# Side-chain swaps in a minibinder against DNA polymerase III subunit chi

The target was DNA polymerase III subunit chi from Pseudomonadota.

Target sequence: MRVDFYEMGGRFTDPLYVAGVLVSKAWPATRDIAIVGTPADLAKLDDQLWEMPEGRFLPHERGASSAPIRLLDAAPDEADILINLDPASPLPDGRFQRVLEIVPPDEALKRKLRERWMAWKERGAELQHHVLK

Starting binder sequence: QKMSKSEQYFLYIIIFARKIEKRIEKAKKSKNSEEEAEKDEKIMKLKAKQIEELVKKLDESNKEEALEIIEALKKEYLEYKKKKK

Backbone model:
Amino acid sequence: MRVDFYEMGGRFTDPLYVAGVLVSKAWPATRDIAIVGTPADLAKLDDQLWEMPEGRFLPHERGASSAPIRLLDAAPDEADILINLDPASPLPDGRFQRVLEIVPPDEALKRKLRERWMAWKERGAELQHHVLK
Amino acid sequence: QKMSKSEQYFLYIIIFARKIEKRIEKAKKSKNSEEEAEKDEKIMKLKAKQIEELVKKLDESNKEEALEIIEALKKEYLEYKKKKK
Repeated sequence: MRVDFYEMGGRFTDPLYVAGVLVSKAWPATRDIAIVGTPADLAKLDDQLWEMPEGRFLPHERGASSAPIRLLDAAPDEADILINLDPASPLPDGRFQRVLEIVPPDEALKRKLRERWMAWKERGAELQHHVLK
Repeated sequence: QKMSKSEQYFLYIIIFARKIEKRIEKAKKSKNSEEEAEKDEKIMKLKAKQIEELVKKLDESNKEEALEIIEALKKEYLEYKKKKK
């Protein structure tokens, strides 16, 4: 299992925009995408995925549905890609090909993400770090 | 159980329909600016063109139902625009 950490910087100031870009690049080649976040973040992301990408409909829904892009308040038992918007959430126990951890610019959250990096490493995940600029 | 491509496209059309219904209800309850309404209408029109192309790819059994769903959405949207005046 691969875990990618996306550190936000430069023009990437909104973690929900970053999640939207990641989803739009992955779908439809990746057929089962789950996004985990707080209810407030998921409500905003639901609107953003309607608006972006311009000219494409990304089939997404909030809740446990058969949609290829699911917005969930807890990690599912499995998906092809899991995108995490909430560094305070527990590490998922499910089966994923990739986990994408989005690192917002807040210093307290950066500390939690370092803890998540170590926890993923202890689980034997292949880790990569990306600096967005 | 894997879905056929036709079944997948039909699901996407259903999800689209749910999005449109929710956005119409939201617009009825809030006082969107004219700019916000024009922006959302442009988005709906662009995505609707993509959805109409998916309808062409459906098996005949699902195509008729999909066309009924799309026609119902068009009527609901037109009624919403009339009542806004």

All structures and binding effects described here were computed, not measured.

## Trial 1: Y12→T + F16→W

With Y12→T + F16→W, the binder was predicted to hold the target more loosely. Both positions lay on its first helix. Y12 had rested against target W27, P59 and P68, whereas threonine reached F57 and P59. Tryptophan kept F16's contacts with target W50 and F57 and added a hydrogen bond to the L58 backbone. Lost aromatic surface or added bulk could have been responsible, and the starting design remained the running best.

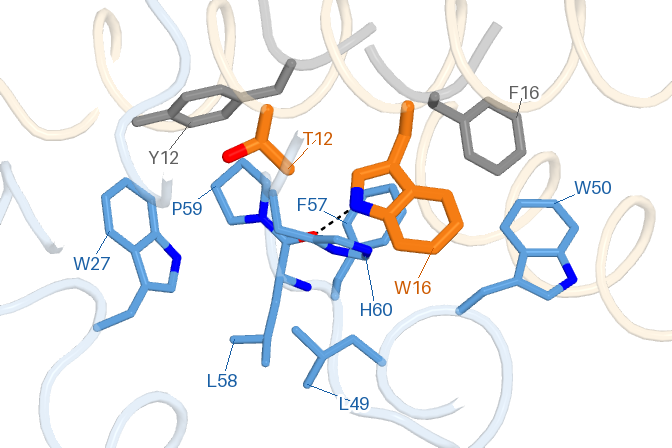
Y12→T + F16→W near target W27, W50, F57 and P59, with old side chains gray, new ones orange and target residues blue. The close-ups each come from a single predicted structure, whose polar contacts are dashed; the description keeps to bonds found in a majority of the models.

## Trial 2: F16→N + K47→L

For F16→N + K47→L, predicted affinity declined sharply, and no reliable binding arrangement emerged. Binder F16 and K47, the latter on the second helix, had both lain against target W50 and F57. K47 had also hydrogen-bonded to the backbone of target W50, P53 and R56. Asparagine lacks the aromatic ring and leucine cannot donate side-chain hydrogen bonds, so either loss might have mattered.

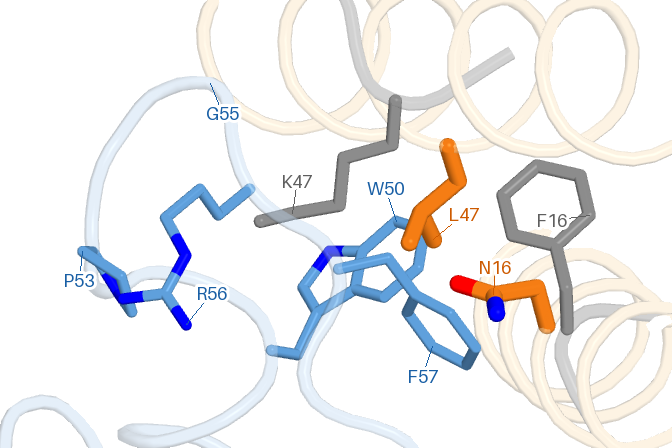
F16→N + K47→L, laid onto the earlier pose, beside target W50, P53, R56 and F57.

## Trial 3: K19→S

With K19→S, predicted association was about on par with the running best. On the first helix, K19 had formed a salt bridge with target D46, hydrogen-bonded to H60 and leaned on W50. Serine kept only the W50 contact, while binder R23 gained a hydrogen bond to the target's D46 backbone. The lysine's polar contacts therefore seemed dispensable, although K19 stayed in the design.

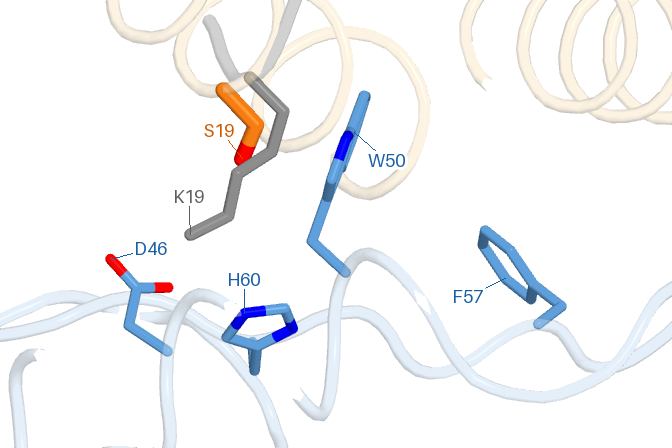
K19→S beside target D46, W50 and H60.

## Trial 4: Y12→D

Y12→D stabilized the modelled complex. Aspartate gave up the tyrosine's contacts with target W27 and P68, kept P59 and formed a salt bridge with R31. Nearby, binder Q8 settled against that arginine and gained a backbone hydrogen bond with it. Pairing with the target's positive charge was apparently worth more here than the ring's surface. This variant became the running best.

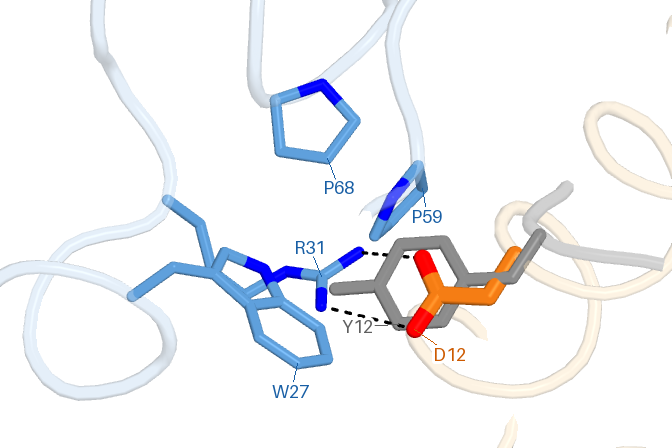
Y12→D among target W27, R31, P59 and P68.

## Trial 5: L11→Q + K47→Y

The L11→Q + K47→Y variant was predicted to be a much worse binder than the running best. Binder L11 had only grazed the target, and glutamine added hydrogen bonds to target S66. Tyrosine at 47 still met target W50 and F57 but lost the lysine's backbone hydrogen bonds, and binder F16 lost contact with W50. Position 47 was the likelier cause, though the swaps were not separated.

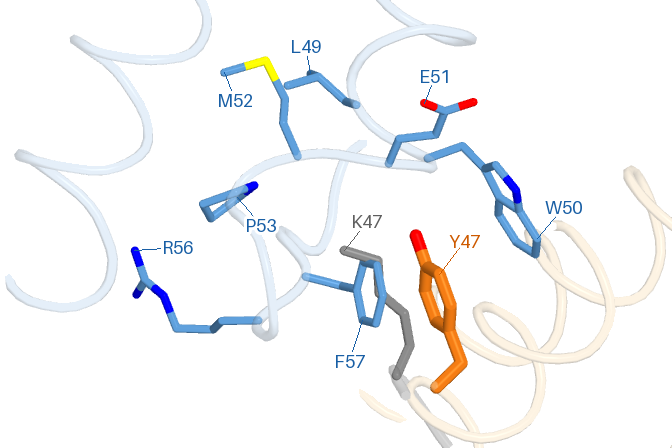
K47→Y beside target W50, P53, R56 and F57.

## Trial 6: I15→F + K47→Y

Computed binding for I15→F + K47→Y was judged far worse, with no dependable placement on the target. Binder I15, on the first helix, had nestled among target F57, P59, E61 and A67, where a phenyl ring may have been too large. However, K47→Y had also been part of the preceding setback, so phenylalanine could not be singled out.

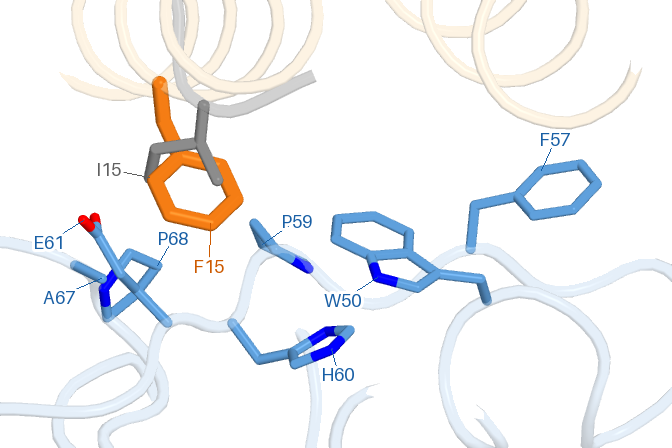
I15→F among target F57, P59, E61 and A67.

## Trial 7: I15→A + K26→E

With I15→A + K26→E, the binder was expected to bind far more loosely, and its position was unresolved. Alanine removed most of the side chain that had filled the space by target F57 and P59. Farther along the first helix, glutamate replaced a lysine that had paired with target D47. An empty hollow, charge repulsion or both could have explained the result.

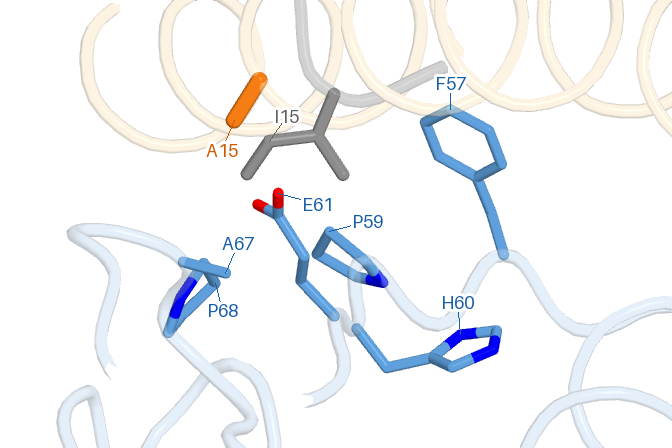
I15→A beside target F57, P59, E61 and A67.

## Trial 8: D12→P + D40→E

For D12→P + D40→E, predicted affinity fell steeply. Proline still touched target P59 but lost the salt bridge to R31, and it may have strained the first helix. Binder K19 also lost its hydrogen bond to the target's H60 backbone. On the second helix, glutamate preserved D40's hydrogen bond to target W50 and added packing, which made proline the more plausible culprit.

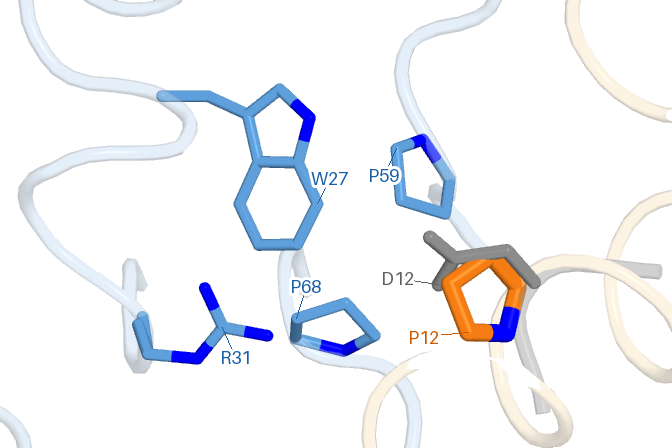
D12→P near target W27, R31, P59 and P68.

## Trial 9: D12→K

With D12→K, predicted association was disfavored relative to the running best. Lysine lay along target W27, F57 and P59 but could not pair with R31. Binder E7 picked up a salt bridge to that arginine, while Q8 lost its hold on it and I15 slipped off target F57. This lone swap supported the inference that position 12 benefited from negative charge.

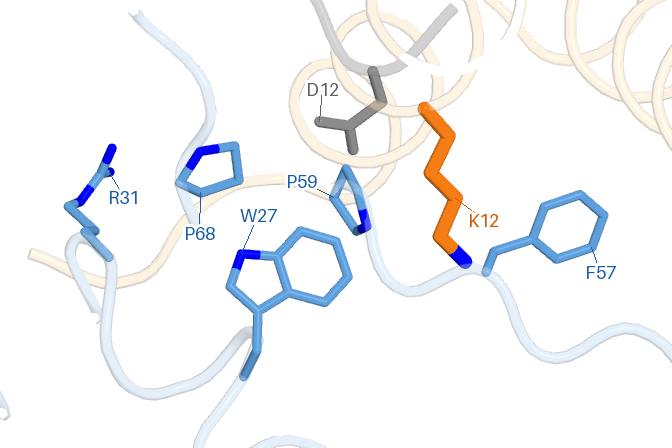
D12→K near target W27, R31, F57 and P59.

## Trial 10: K19→H + M44→I

K19→H + M44→I greatly destabilized the modelled complex. Histidine kept the hydrogen bonds to target H60 and reached F57 and P59, but lost the D46 salt bridge. On the second helix, isoleucine failed to maintain M44's contact with target W50. The binder shifted, and its Q8 lost target R31. Since serine had been tolerated at 19, the ring's shape or the missing methionine seemed likelier causes than the lost charge.

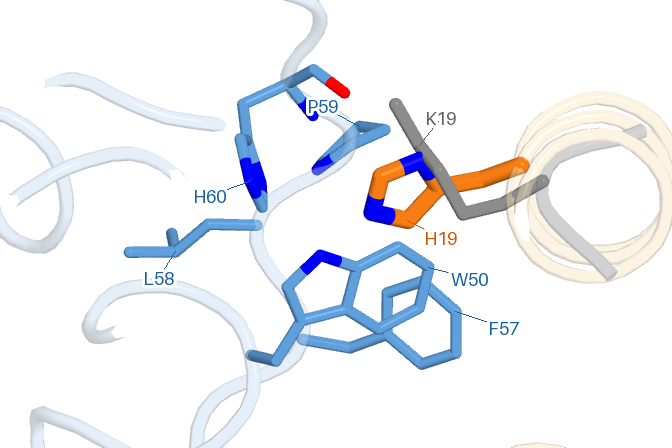
K19→H beside target W50, F57, P59 and H60, with the old binder laid onto the new pose.

## Trial 11: I20→V + Q50→Y

The I20→V + Q50→Y variant was predicted to be a better binder than the running best. Valine, on the first helix, only brushed target W50, which I20 had pressed against. On the second helix, tyrosine kept Q50's contacts with target R56 and F57 but lost its hydrogen bond to the F57 backbone. The contacts did not clearly explain the gain, although a ring may have covered that loop better. Both swaps were carried forward.

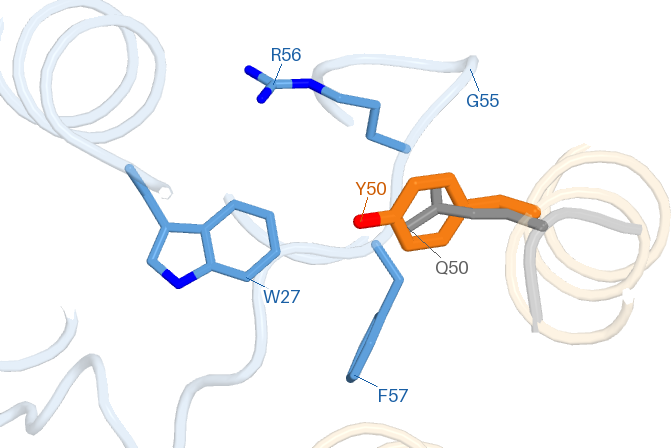
Q50→Y beside target G55, R56 and F57.

## Trial 12: R18→M + K19→D

Computed binding for R18→M + K19→D was judged far worse, and no trustworthy complex was obtained. These first-helix residues had formed salt bridges with target E61 and D46, respectively. Methionine removed one positive charge and aspartate reversed the other. Unlike the tolerated serine, aspartate could have been repelled by this acidic surface, but the loss of R18 might have mattered as much.

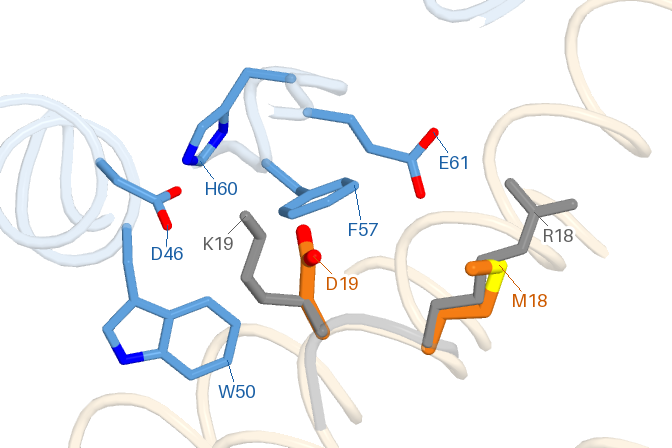
R18→M + K19→D, laid onto the earlier pose, near target D46, H60 and E61.

## Trial 13: F16→Y

With F16→Y, the binder was predicted to bind about as before. Tyrosine sat against target W50 and F57 just as phenylalanine had, and its hydroxyl found no new target partner. Either six-membered ring appeared to suit this aromatic patch. The running best kept F16.

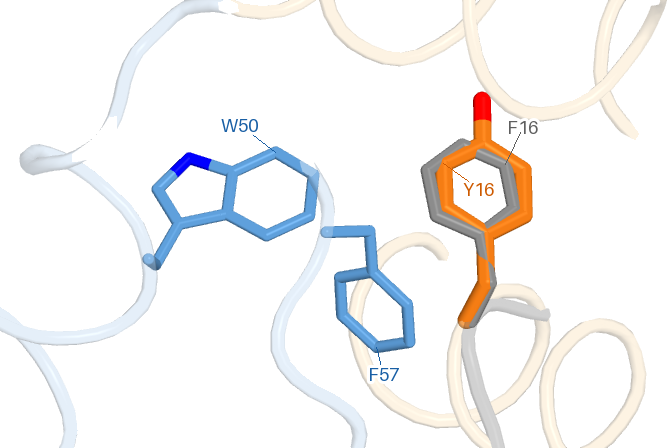
F16→Y beside target W50 and F57.

## Trial 14: K47→Q + I51→M

For K47→Q + I51→M, predicted affinity declined. Glutamine retained the hydrogen bond to the target's W50 backbone but lost those to P53 and R56. One helical turn away, methionine touched target F57 as I51 had. Binder K39 gained a salt bridge with target E51, while K19 lost its bond to the H60 backbone. Glutamine probably replaced the lysine's ammonium group only in part, though methionine may have contributed to the decline.

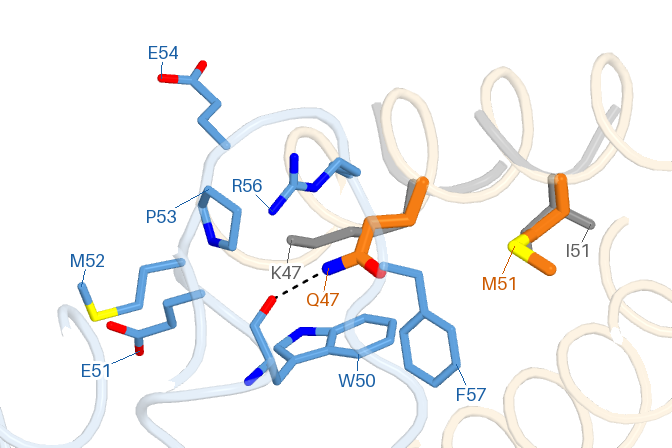
K47→Q + I51→M near target W50, P53, R56 and F57.

## Trial 15: I15→S

With I15→S, predicted association was strongly disfavored, and the binder could not be placed with any certainty. Small, polar serine replaced the hydrocarbon that had fitted among target F57, P59, E61 and A67. This swap isolated position 15 and, together with the alanine and phenylalanine trials, suggested a need for a medium-sized hydrophobic side chain.

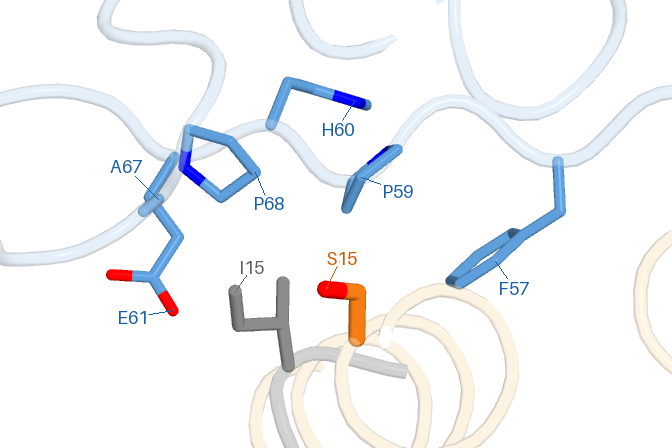
I15→S among target F57, P59, E61 and A67.

## Trial 16: L46→W + Y50→F

L46→W + Y50→F was predicted to destabilize the complex severely, leaving no credible bound arrangement. On the second helix, L46 had touched target E54, and Y50 had covered R56 and F57. Tryptophan may have crowded that loop. Phenylalanine removed only a hydroxyl with no evident hydrogen bond to the target, so it seemed the milder change, but neither was tested alone.

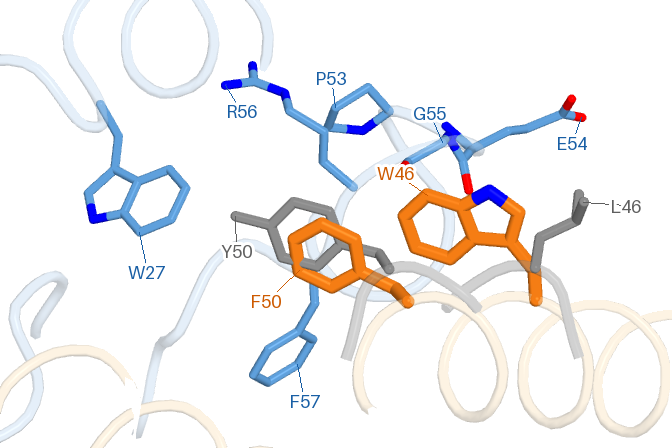
L46→W + Y50→F, laid onto the earlier pose, beside target E54, R56 and F57.

## Trial 17: D40→Q + L46→E

The D40→Q + L46→E variant was predicted to bind better than the running best. Glutamine kept D40's hydrogen bond to target W50 and added one to E51, which also formed a salt bridge with binder K39. Removing a negative charge near E51 plausibly helped. Yet binder E46 traded leucine's packing for a like-charge approach to target E54, and binder E36 came near E51, so the contacts explained the gain only partly. Both swaps were kept.

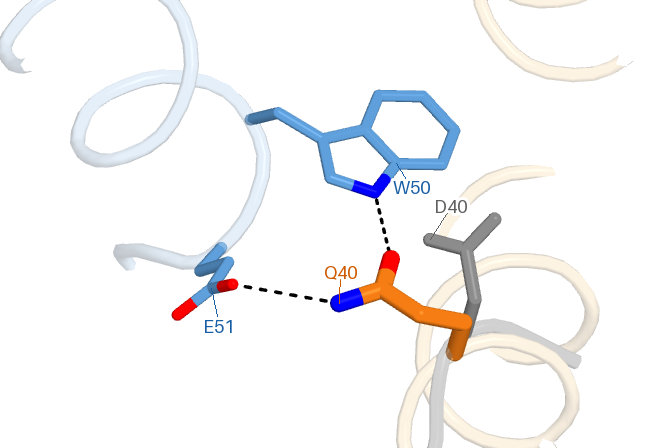
D40→Q beside target W50 and E51.

## Trial 18: K19→R + R23→Q

Computed binding for K19→R + R23→Q was judged roughly equivalent. Glutamine kept R23's contact with target W50 but lost its salt bridge to D47. Arginine at 19 left target H60 and paired with both D46 and D47, apparently taking over that role. The running best was unchanged.

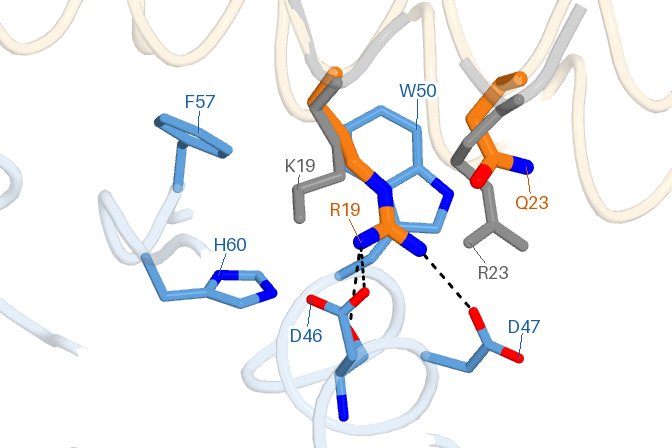
K19→R + R23→Q near target D46, D47, W50 and H60.

## The overall best design

The best design came from trial 17 and carried Y12→D + I20→V + D40→Q + L46→E + Q50→Y. It was predicted to bind far better than the starting design, with a confidently modelled interface.

Final binder sequence: QKMSKSEQYFLDIIIFARKVEKRIEKAKKSKNSEEEAEKQEKIMKEKAKYIEELVKKLDESNKEEALEIIEALKKEYLEYKKKKK

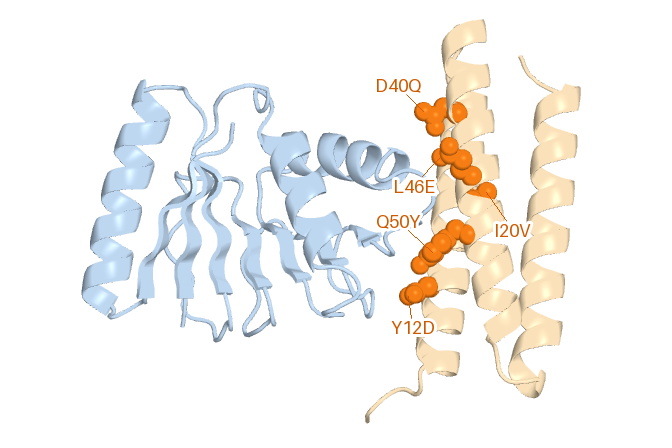
The whole final complex, with the target pale blue, the binder pale orange and side chains that differ from the start as orange spheres.

## What the target wants from a binder

The predictions favored a hydrophobic core over target W50, F57 and P59. Binder I15 had the clearest support as a medium-sized aliphatic residue, and position 16 accepted phenylalanine or tyrosine. Binder I43, M44, Y50 and I51 completed that surface. Every variant lacking binder K47 fared worse, suggesting a need for a long, positively charged donor to the backbone of the target's W50–R56 stretch, though K47 was never swapped alone.

Around the core, the predictions favored aspartate at binder position 12 facing target R31, and positive residues at 18, 23 and 26 facing target E61 and D47, with some freedom at 19 and 23. Neutral Q40 appeared to suit target W50 and E51, but it, V20, E46 and Y50 were supported only as members of pairs.

The predictions argued against serine at binder position 15 and lysine at 12. Less certainly, because the swaps were paired, they argued against proline at 12, alanine or phenylalanine at 15, asparagine or tryptophan at 16, histidine at 19, isoleucine at 44, tryptophan at 46, and acidic residues at 19 or 26.